Nanobody variants against a DUF2218 domain-containing protein

This site on a DUF2218 domain-containing protein from Gammaproteobacteria posed a mixed chemical problem. An exposed strand ran from acidic residues into hydrophobic ones, beside a sheet face bearing both kinds of charge. A binder had to cover that surface while compensating the polar groups it took out of water.

Target sequence: MSDGEEDGMVVVRDMGLSHREFFRSLQTLAREWQCQIRNDGVLIDYDGGEIDIVLGKEGRRRIAAMSLPRTEVRFCFSRLTLLQSKKFFYRFDLAYRRGGG

Starting nanobody (VHH): EVQLVESGGGVVQPGGSLRLSCAASGFTFSSVAMYWYRQAAGIERELIARIDTDGPAGYVDSVKGRFTISRDNSENTMYLQMNSLRAEDTGLYYCTASKILSGIGNVPRFRRYWGQGTLVTVSS

Here is the predicted structure of the unmutated complex.
Amino acid sequence: MSDGEEDGMVVVRDMGLSHREFFRSLQTLAREWQCQIRNDGVLIDYDGGEIDIVLGKEGRRRIAAMSLPRTEVRFCFSRLTLLQSKKFFYRFDLAYRRGGG
Amino acid sequence: EVQLVESGGGVVQPGGSLRLSCAASGFTFSSVAMYWYRQAAGIERELIARIDTDGPAGYVDSVKGRFTISRDNSENTMYLQMNSLRAEDTGLYYCTASKILSGIGNVPRFRRYWGQGTLVTVSS
């Protein structure tokens, strides 16, 4: 059994935040999880597997008279089950609730 | 069959430079994000750089400013230019590809492929 190939799950979210806001909120989670932070995302060692979070280009969304930041965020789960991904999102969403949309 | 073959590793003095290559086959290279990882003896593999399909790149702080990831989609090859090398850069360098899979149930999936690695030794 080699490391030459592995399968994973992908979740894509359209989040109402800038890259700066994403990394600001990430700091709370980085106290609990081992994170390798890049300028385009973060790799997280989680429950014996990995979560690679990749930030797409920062855009804008118009709501009424406001122009608000938006970022496509891709979550790639390696060696993690669907249940583990739901557990991750429960904690992730708490950290990003008011700060990230 | 997917293949990723790294080359360009070798022995170099601190402050020196190396250029690694990753030749890819068996998939549509231009549609796949690519990564460089490294692994020192006795340590877990460390992600160091990522390059998206259209060229945007991300780096961890430890290599930012010294390493440049690039890709040539016409040659199905990814590169890592490593400058100002330090002893802590010594290790086995792997390229990886993460391909998005479609049409498998309602669960979006991806598959990650790994090369065999090329050894970089930085020593005086």

All structures were modelled, and each effect on binding was a computational judgment of the predicted interface, not a measurement. Residues were numbered sequentially along each chain, without an antibody numbering scheme.

In the starting model, the binder's CDR3 and adjoining Trp114 paired backbone to backbone with target Gly4, Glu6, Gly8 and Val10. CDR1, CDR2 and nearby framework residues covered the face around target Arg38, Leu43 and Asp52.

The first mutant, S98R in CDR3, was expected to enhance affinity. Serine had made no steady contact with the target, whereas arginine formed a salt bridge with target Asp52 and lay against it and Cys76. The long, cationic side chain probably helped by reaching a carboxylate that serine could not. The edit was carried forward.

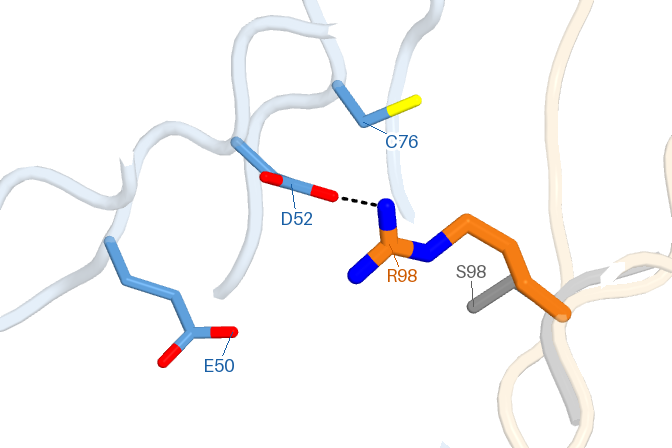
S98R is shown with the old side chain in gray, the new one in orange, and target Glu50, Asp52 and Cys76 in blue. Here and below, any dashes link polar atoms that lie close in one sampled model; the text counts only contacts that most of the models share.

R112Y, further along CDR3, was predicted to reduce affinity and was set aside. Arginine had formed salt bridges with target Glu6 and Glu50 and paired with the Glu6 backbone. Tyrosine still touched Glu6 and hydrogen-bonded to target Ser78, but lost the bridges and the pairing. Binder Trp114 also lost its backbone bond to target Gly4, suggesting that the ring disturbed the alignment of the strands.

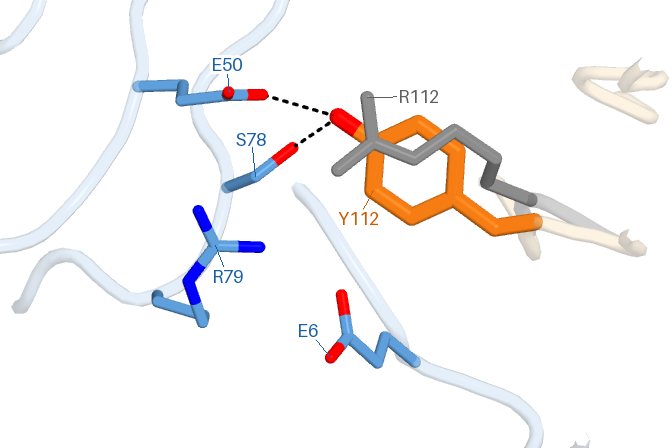
R112Y is shown with target Glu6, Glu50, Ser78 and Arg79.

At the neighbouring position, R111Y also lowered the expected affinity. Arginine had rested on target Glu5 and formed a salt bridge with Asp7, while tyrosine only leaned on Asp7. A neutral ring seemed a poorer partner for this acidic stretch, so Arg111 stayed.

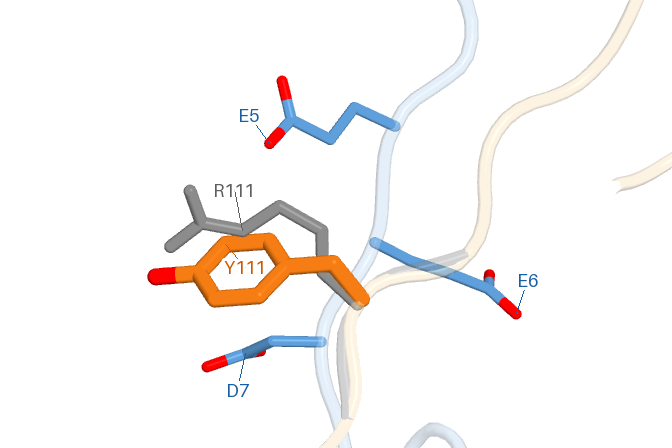
R111Y is shown beside target Glu5, Glu6 and Asp7.

The CDR3 edit P108F was expected to enhance affinity greatly. Proline had sat against target Val10 and bonded to its backbone. Phenylalanine kept that bond and packed against target Val12, while binder Asn106 gained hydrogen bonds to the Val12 backbone. Proline restricts backbone shape and lacks an amide hydrogen, so removing it may have let the strand pairing extend, with the new side chain suiting the nonpolar surroundings. The best design so far now carried S98R and P108F.

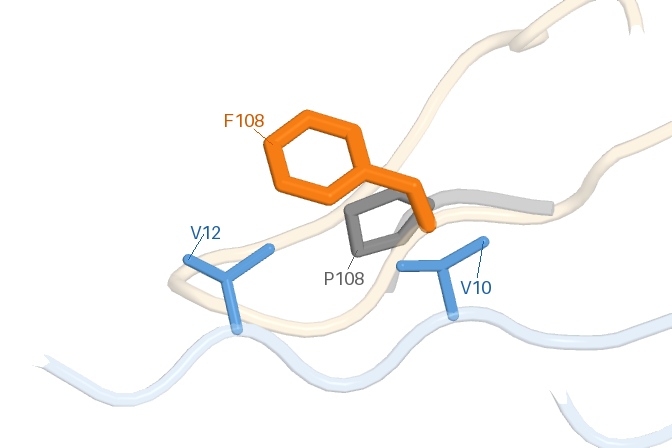
P108F is shown with target Val10 and Val12.

In CDR2, A57T left predicted affinity about the same and was not kept. Alanine and threonine both hydrogen-bonded to target Asn39 through the binder backbone, a contact apparently indifferent to this change of side chain.

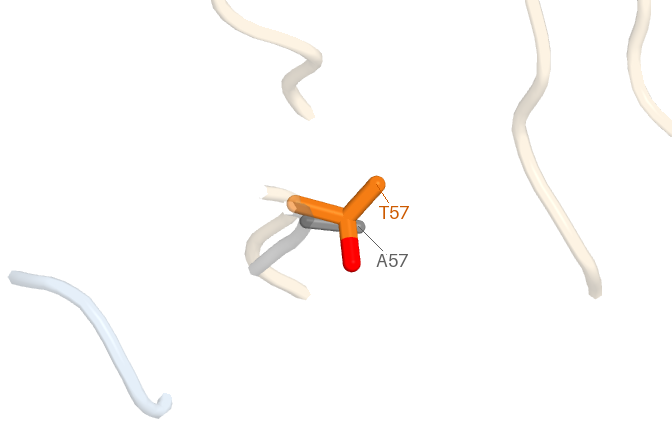
A57T is shown with no target residue near enough to draw.

No appreciable change in affinity was expected from P56S either. Neither proline nor serine at this CDR2 position held a lasting contact with the target, and proline was retained.

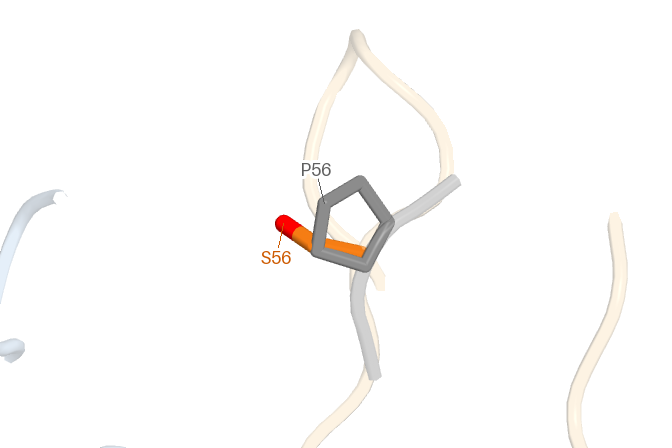
P56S is shown with no target residue within drawing range.

G58R, also in CDR2, was expected to reduce affinity sharply. Glycine had only grazed target Arg38, Asn39 and Asp40. Arginine gained packing and a salt bridge with Asp40, but hydrogen bonds from binder Tyr35 to target Asp52 and from binder Ala57 to target Asn39 disappeared, as did the contact of binder Arg50 with target Val54. Fitting another long cation near binder Arg50 and target Arg38 may have displaced the surrounding interface. The edit was dropped.

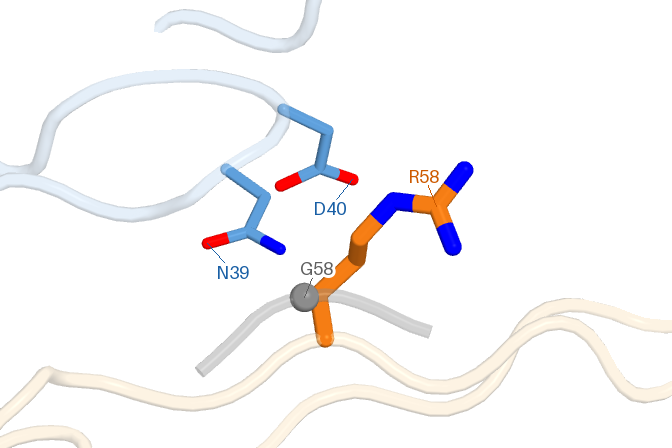
G58R is shown with target Asn39 and Asp40.

Weaker binding was predicted for the CDR2 mutant R50S. Although close to the like charge of target Arg38, arginine had formed a salt bridge with target Asp40 and rested on Val54. Serine offered only a hydrogen bond to Asp40, and binder Tyr35 lost its bond to target Asp52. New packing of binder Val107 and Phe108 on target Val11 and Val10 apparently could not make up for the lost charge and reach, and Arg50 stayed.

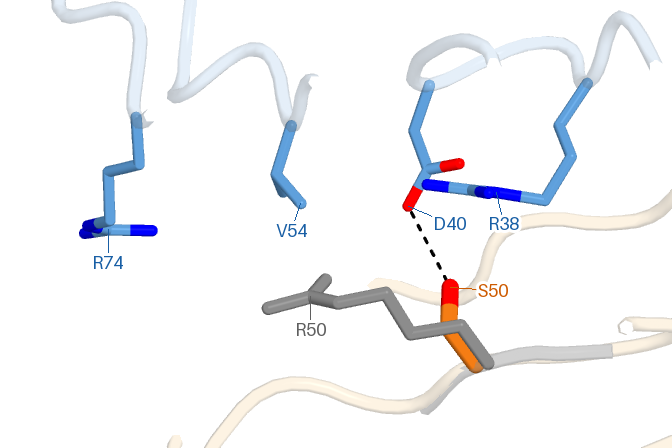
R50S is shown among target Arg38, Asp40, Val54 and Arg74.

Y113Q, at the end of CDR3, made little difference to expected affinity. Glutamine lay against target Glu5 as tyrosine had and added a hydrogen bond to the target Gly4 backbone, while binder Arg111 gained a salt bridge with Glu5. The contacts did not explain why these additions brought no benefit. Tyrosine was kept.

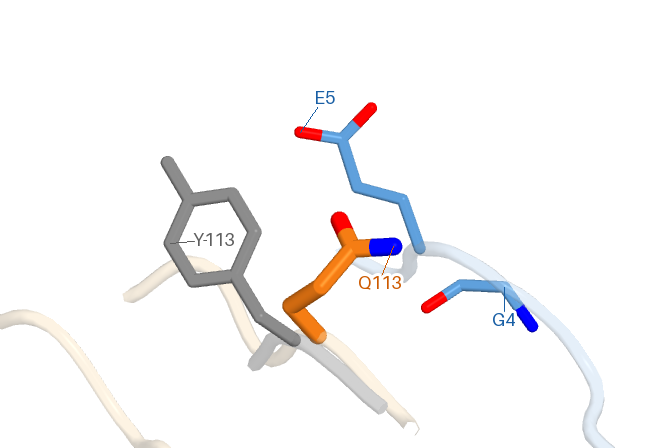
Y113Q is shown beside target Gly4 and Glu5.

R50G was expected to reduce affinity and was not adopted. Removing this CDR2 side chain erased the salt bridge with target Asp40 and the packing on Val54, and binder Tyr35 again lost its bond to target Asp52. Together with the serine mutant, this suggested that arginine's contacts outweighed any repulsion from target Arg38.

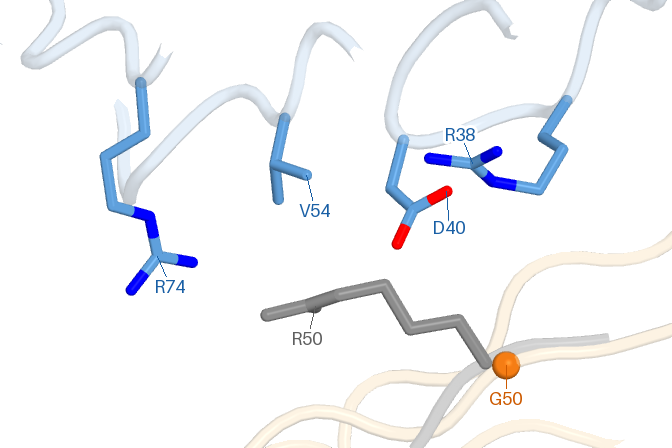
R50G is shown with target Arg38, Asp40, Val54 and Arg74.

With R112S in CDR3, predicted affinity held roughly level. Serine gave up the salt bridges to target Glu6 and Glu50 and the hydrogen bond to Ser78, but escaped the nearby positive charge of target Arg79 and preserved the backbone bond to Glu6. Binder Phe108 also gained contact with target Val10. Backbone pairing therefore seemed to matter more here than charge. The best design so far was unchanged.

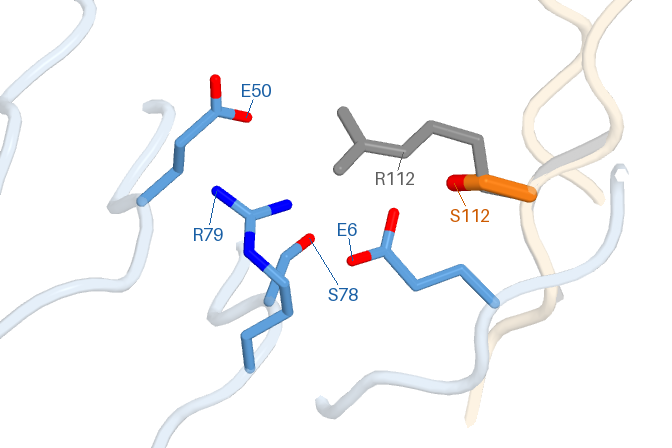
R112S is shown near target Glu6, Glu50, Ser78 and Arg79.

At the same position, R112W lowered the computed affinity and was discarded. Tryptophan touched target Glu6 and bonded to Ser78, but lost arginine's salt bridges. As with tyrosine, the backbone bonds to target Glu6 and Gly4 broke, and here binder Tyr37 also lost a hydrogen bond to target Glu50. Since serine had been tolerated, aromatic bulk was the likelier cause.

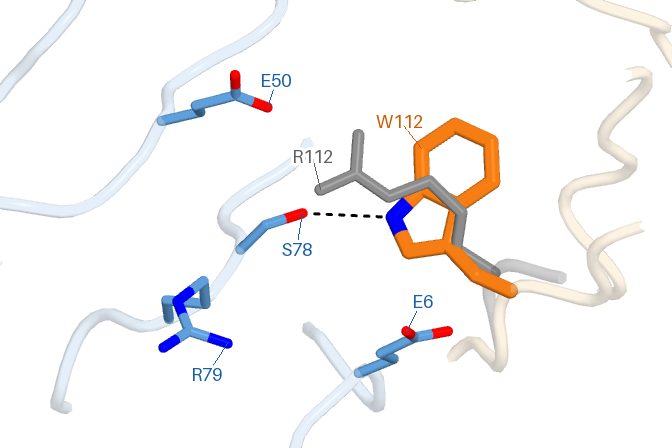
R112W is shown with target Glu6, Glu50, Ser78 and Arg79.

The CDR2 mutant G58H was expected to enhance affinity. Where glycine had scarcely reached the target, histidine packed against target Arg38 and Asp40 and hydrogen-bonded to Asn39 and Asp40. Binder Tyr35, Tyr37 and Arg50 gained packing on target Asp52, Leu43 and Arg38, respectively, although binder Ala57 and Tyr59 lost their backbone bonds to target Asn39. A compact, largely neutral ring that can donate and accept hydrogen bonds plausibly suited this patch of mixed charge better than arginine had. G58H joined the best design so far.

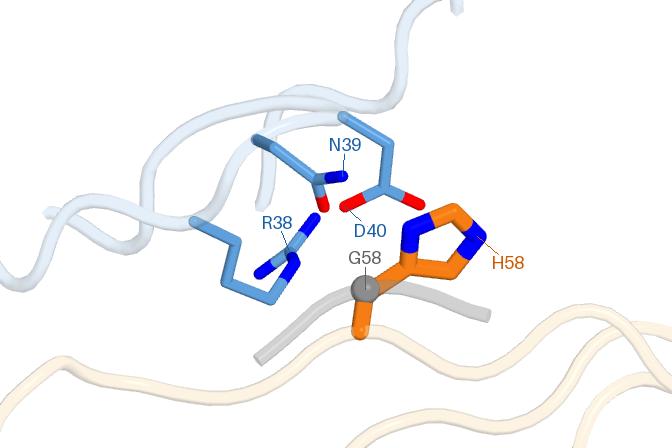
G58H is shown with target Arg38, Asn39 and Asp40.

F108L in CDR3 was predicted to bind about equally well and was not carried forward. Leucine kept the backbone bond to target Val10 but lost the packing on Val12, which binder Asn106 took up. This supported the idea that the earlier gain owed more to replacing proline than to an aromatic ring in particular.

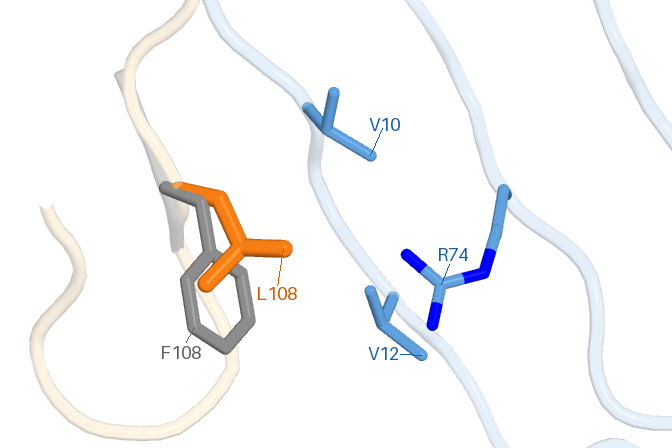
F108L is shown near target Val10, Val12 and Arg74.

Expected affinity hardly moved with N106M, also in CDR3. Methionine exchanged asparagine's side-chain hydrogen bond to the target Val12 backbone for packing on that residue, and the main-chain pairing persisted. The trade appeared even, and Asn106 remained.

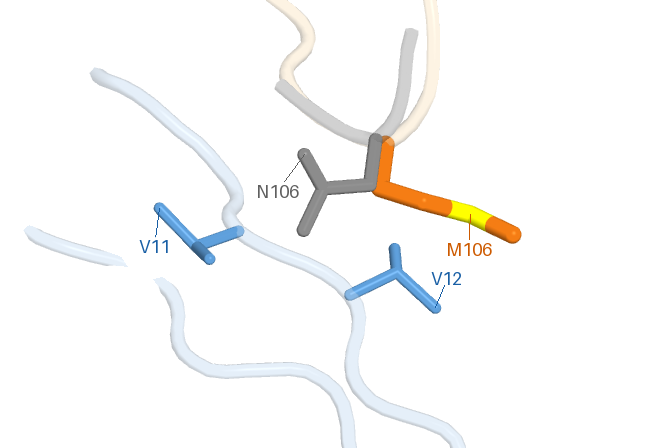
N106M is shown beside target Val11 and Val12.

R50K in CDR2 was expected to leave affinity essentially as it was. Lysine preserved the salt bridge with target Asp40 and the packing on Arg38, though not the contact with Val54. Set against serine and glycine, it suggested that a long cationic side chain was the main requirement. Arginine was retained.

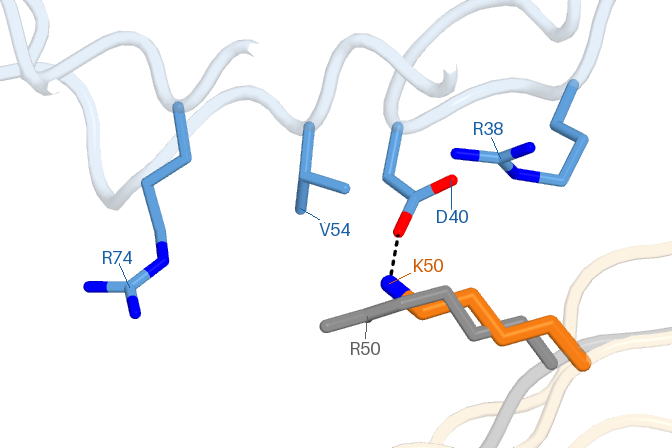
R50K is shown among target Arg38, Asp40, Val54 and Arg74.

The best design overall combined S98R, P108F and G58H. Its interface was modelled with confidence, and its predicted affinity was far better than that of the start.

Final sequence: EVQLVESGGGVVQPGGSLRLSCAASGFTFSSVAMYWYRQAAGIERELIARIDTDGPAHYVDSVKGRFTISRDNSENTMYLQMNSLRAEDTGLYYCTARKILSGIGNVFRFRRYWGQGTLVTVSS

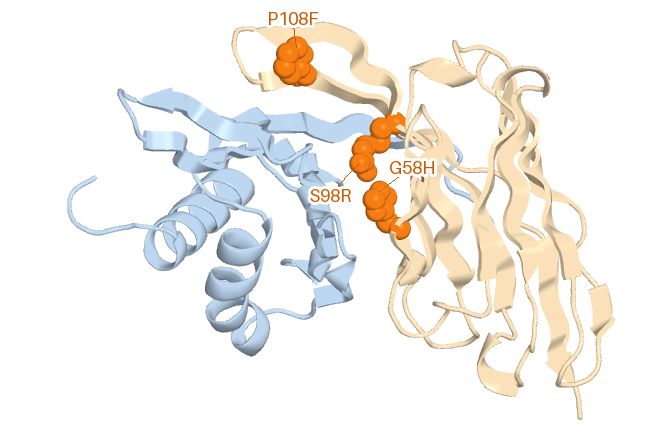
The whole final complex is shown with the target in pale blue, the binder in pale orange and the side chains that differ from the start as orange spheres.

Taken together, the predictions favored a binder whose residues 106 to 114 paired with the target strand from Val12 back to Gly4. That meant a hydrophobic residue such as phenylalanine or leucine instead of proline at binder position 108, and arginine at 111 facing target Glu5 and Asp7. Binder Phe110 packed in the middle of this stretch but was never varied. On the adjoining face, the models preferred arginine at binder position 98 for target Asp52, arginine or lysine at 50 for target Asp40, and histidine at 58 against target Arg38 to Asp40. Binder positions 56, 57, 106 and 113 tolerated the edits tried, and 112 accepted serine. The predictions argued against tyrosine at 111, bulky aromatics at 112, very small residues at 50 and especially arginine at 58, where a new salt bridge came at the expense of the surrounding contacts.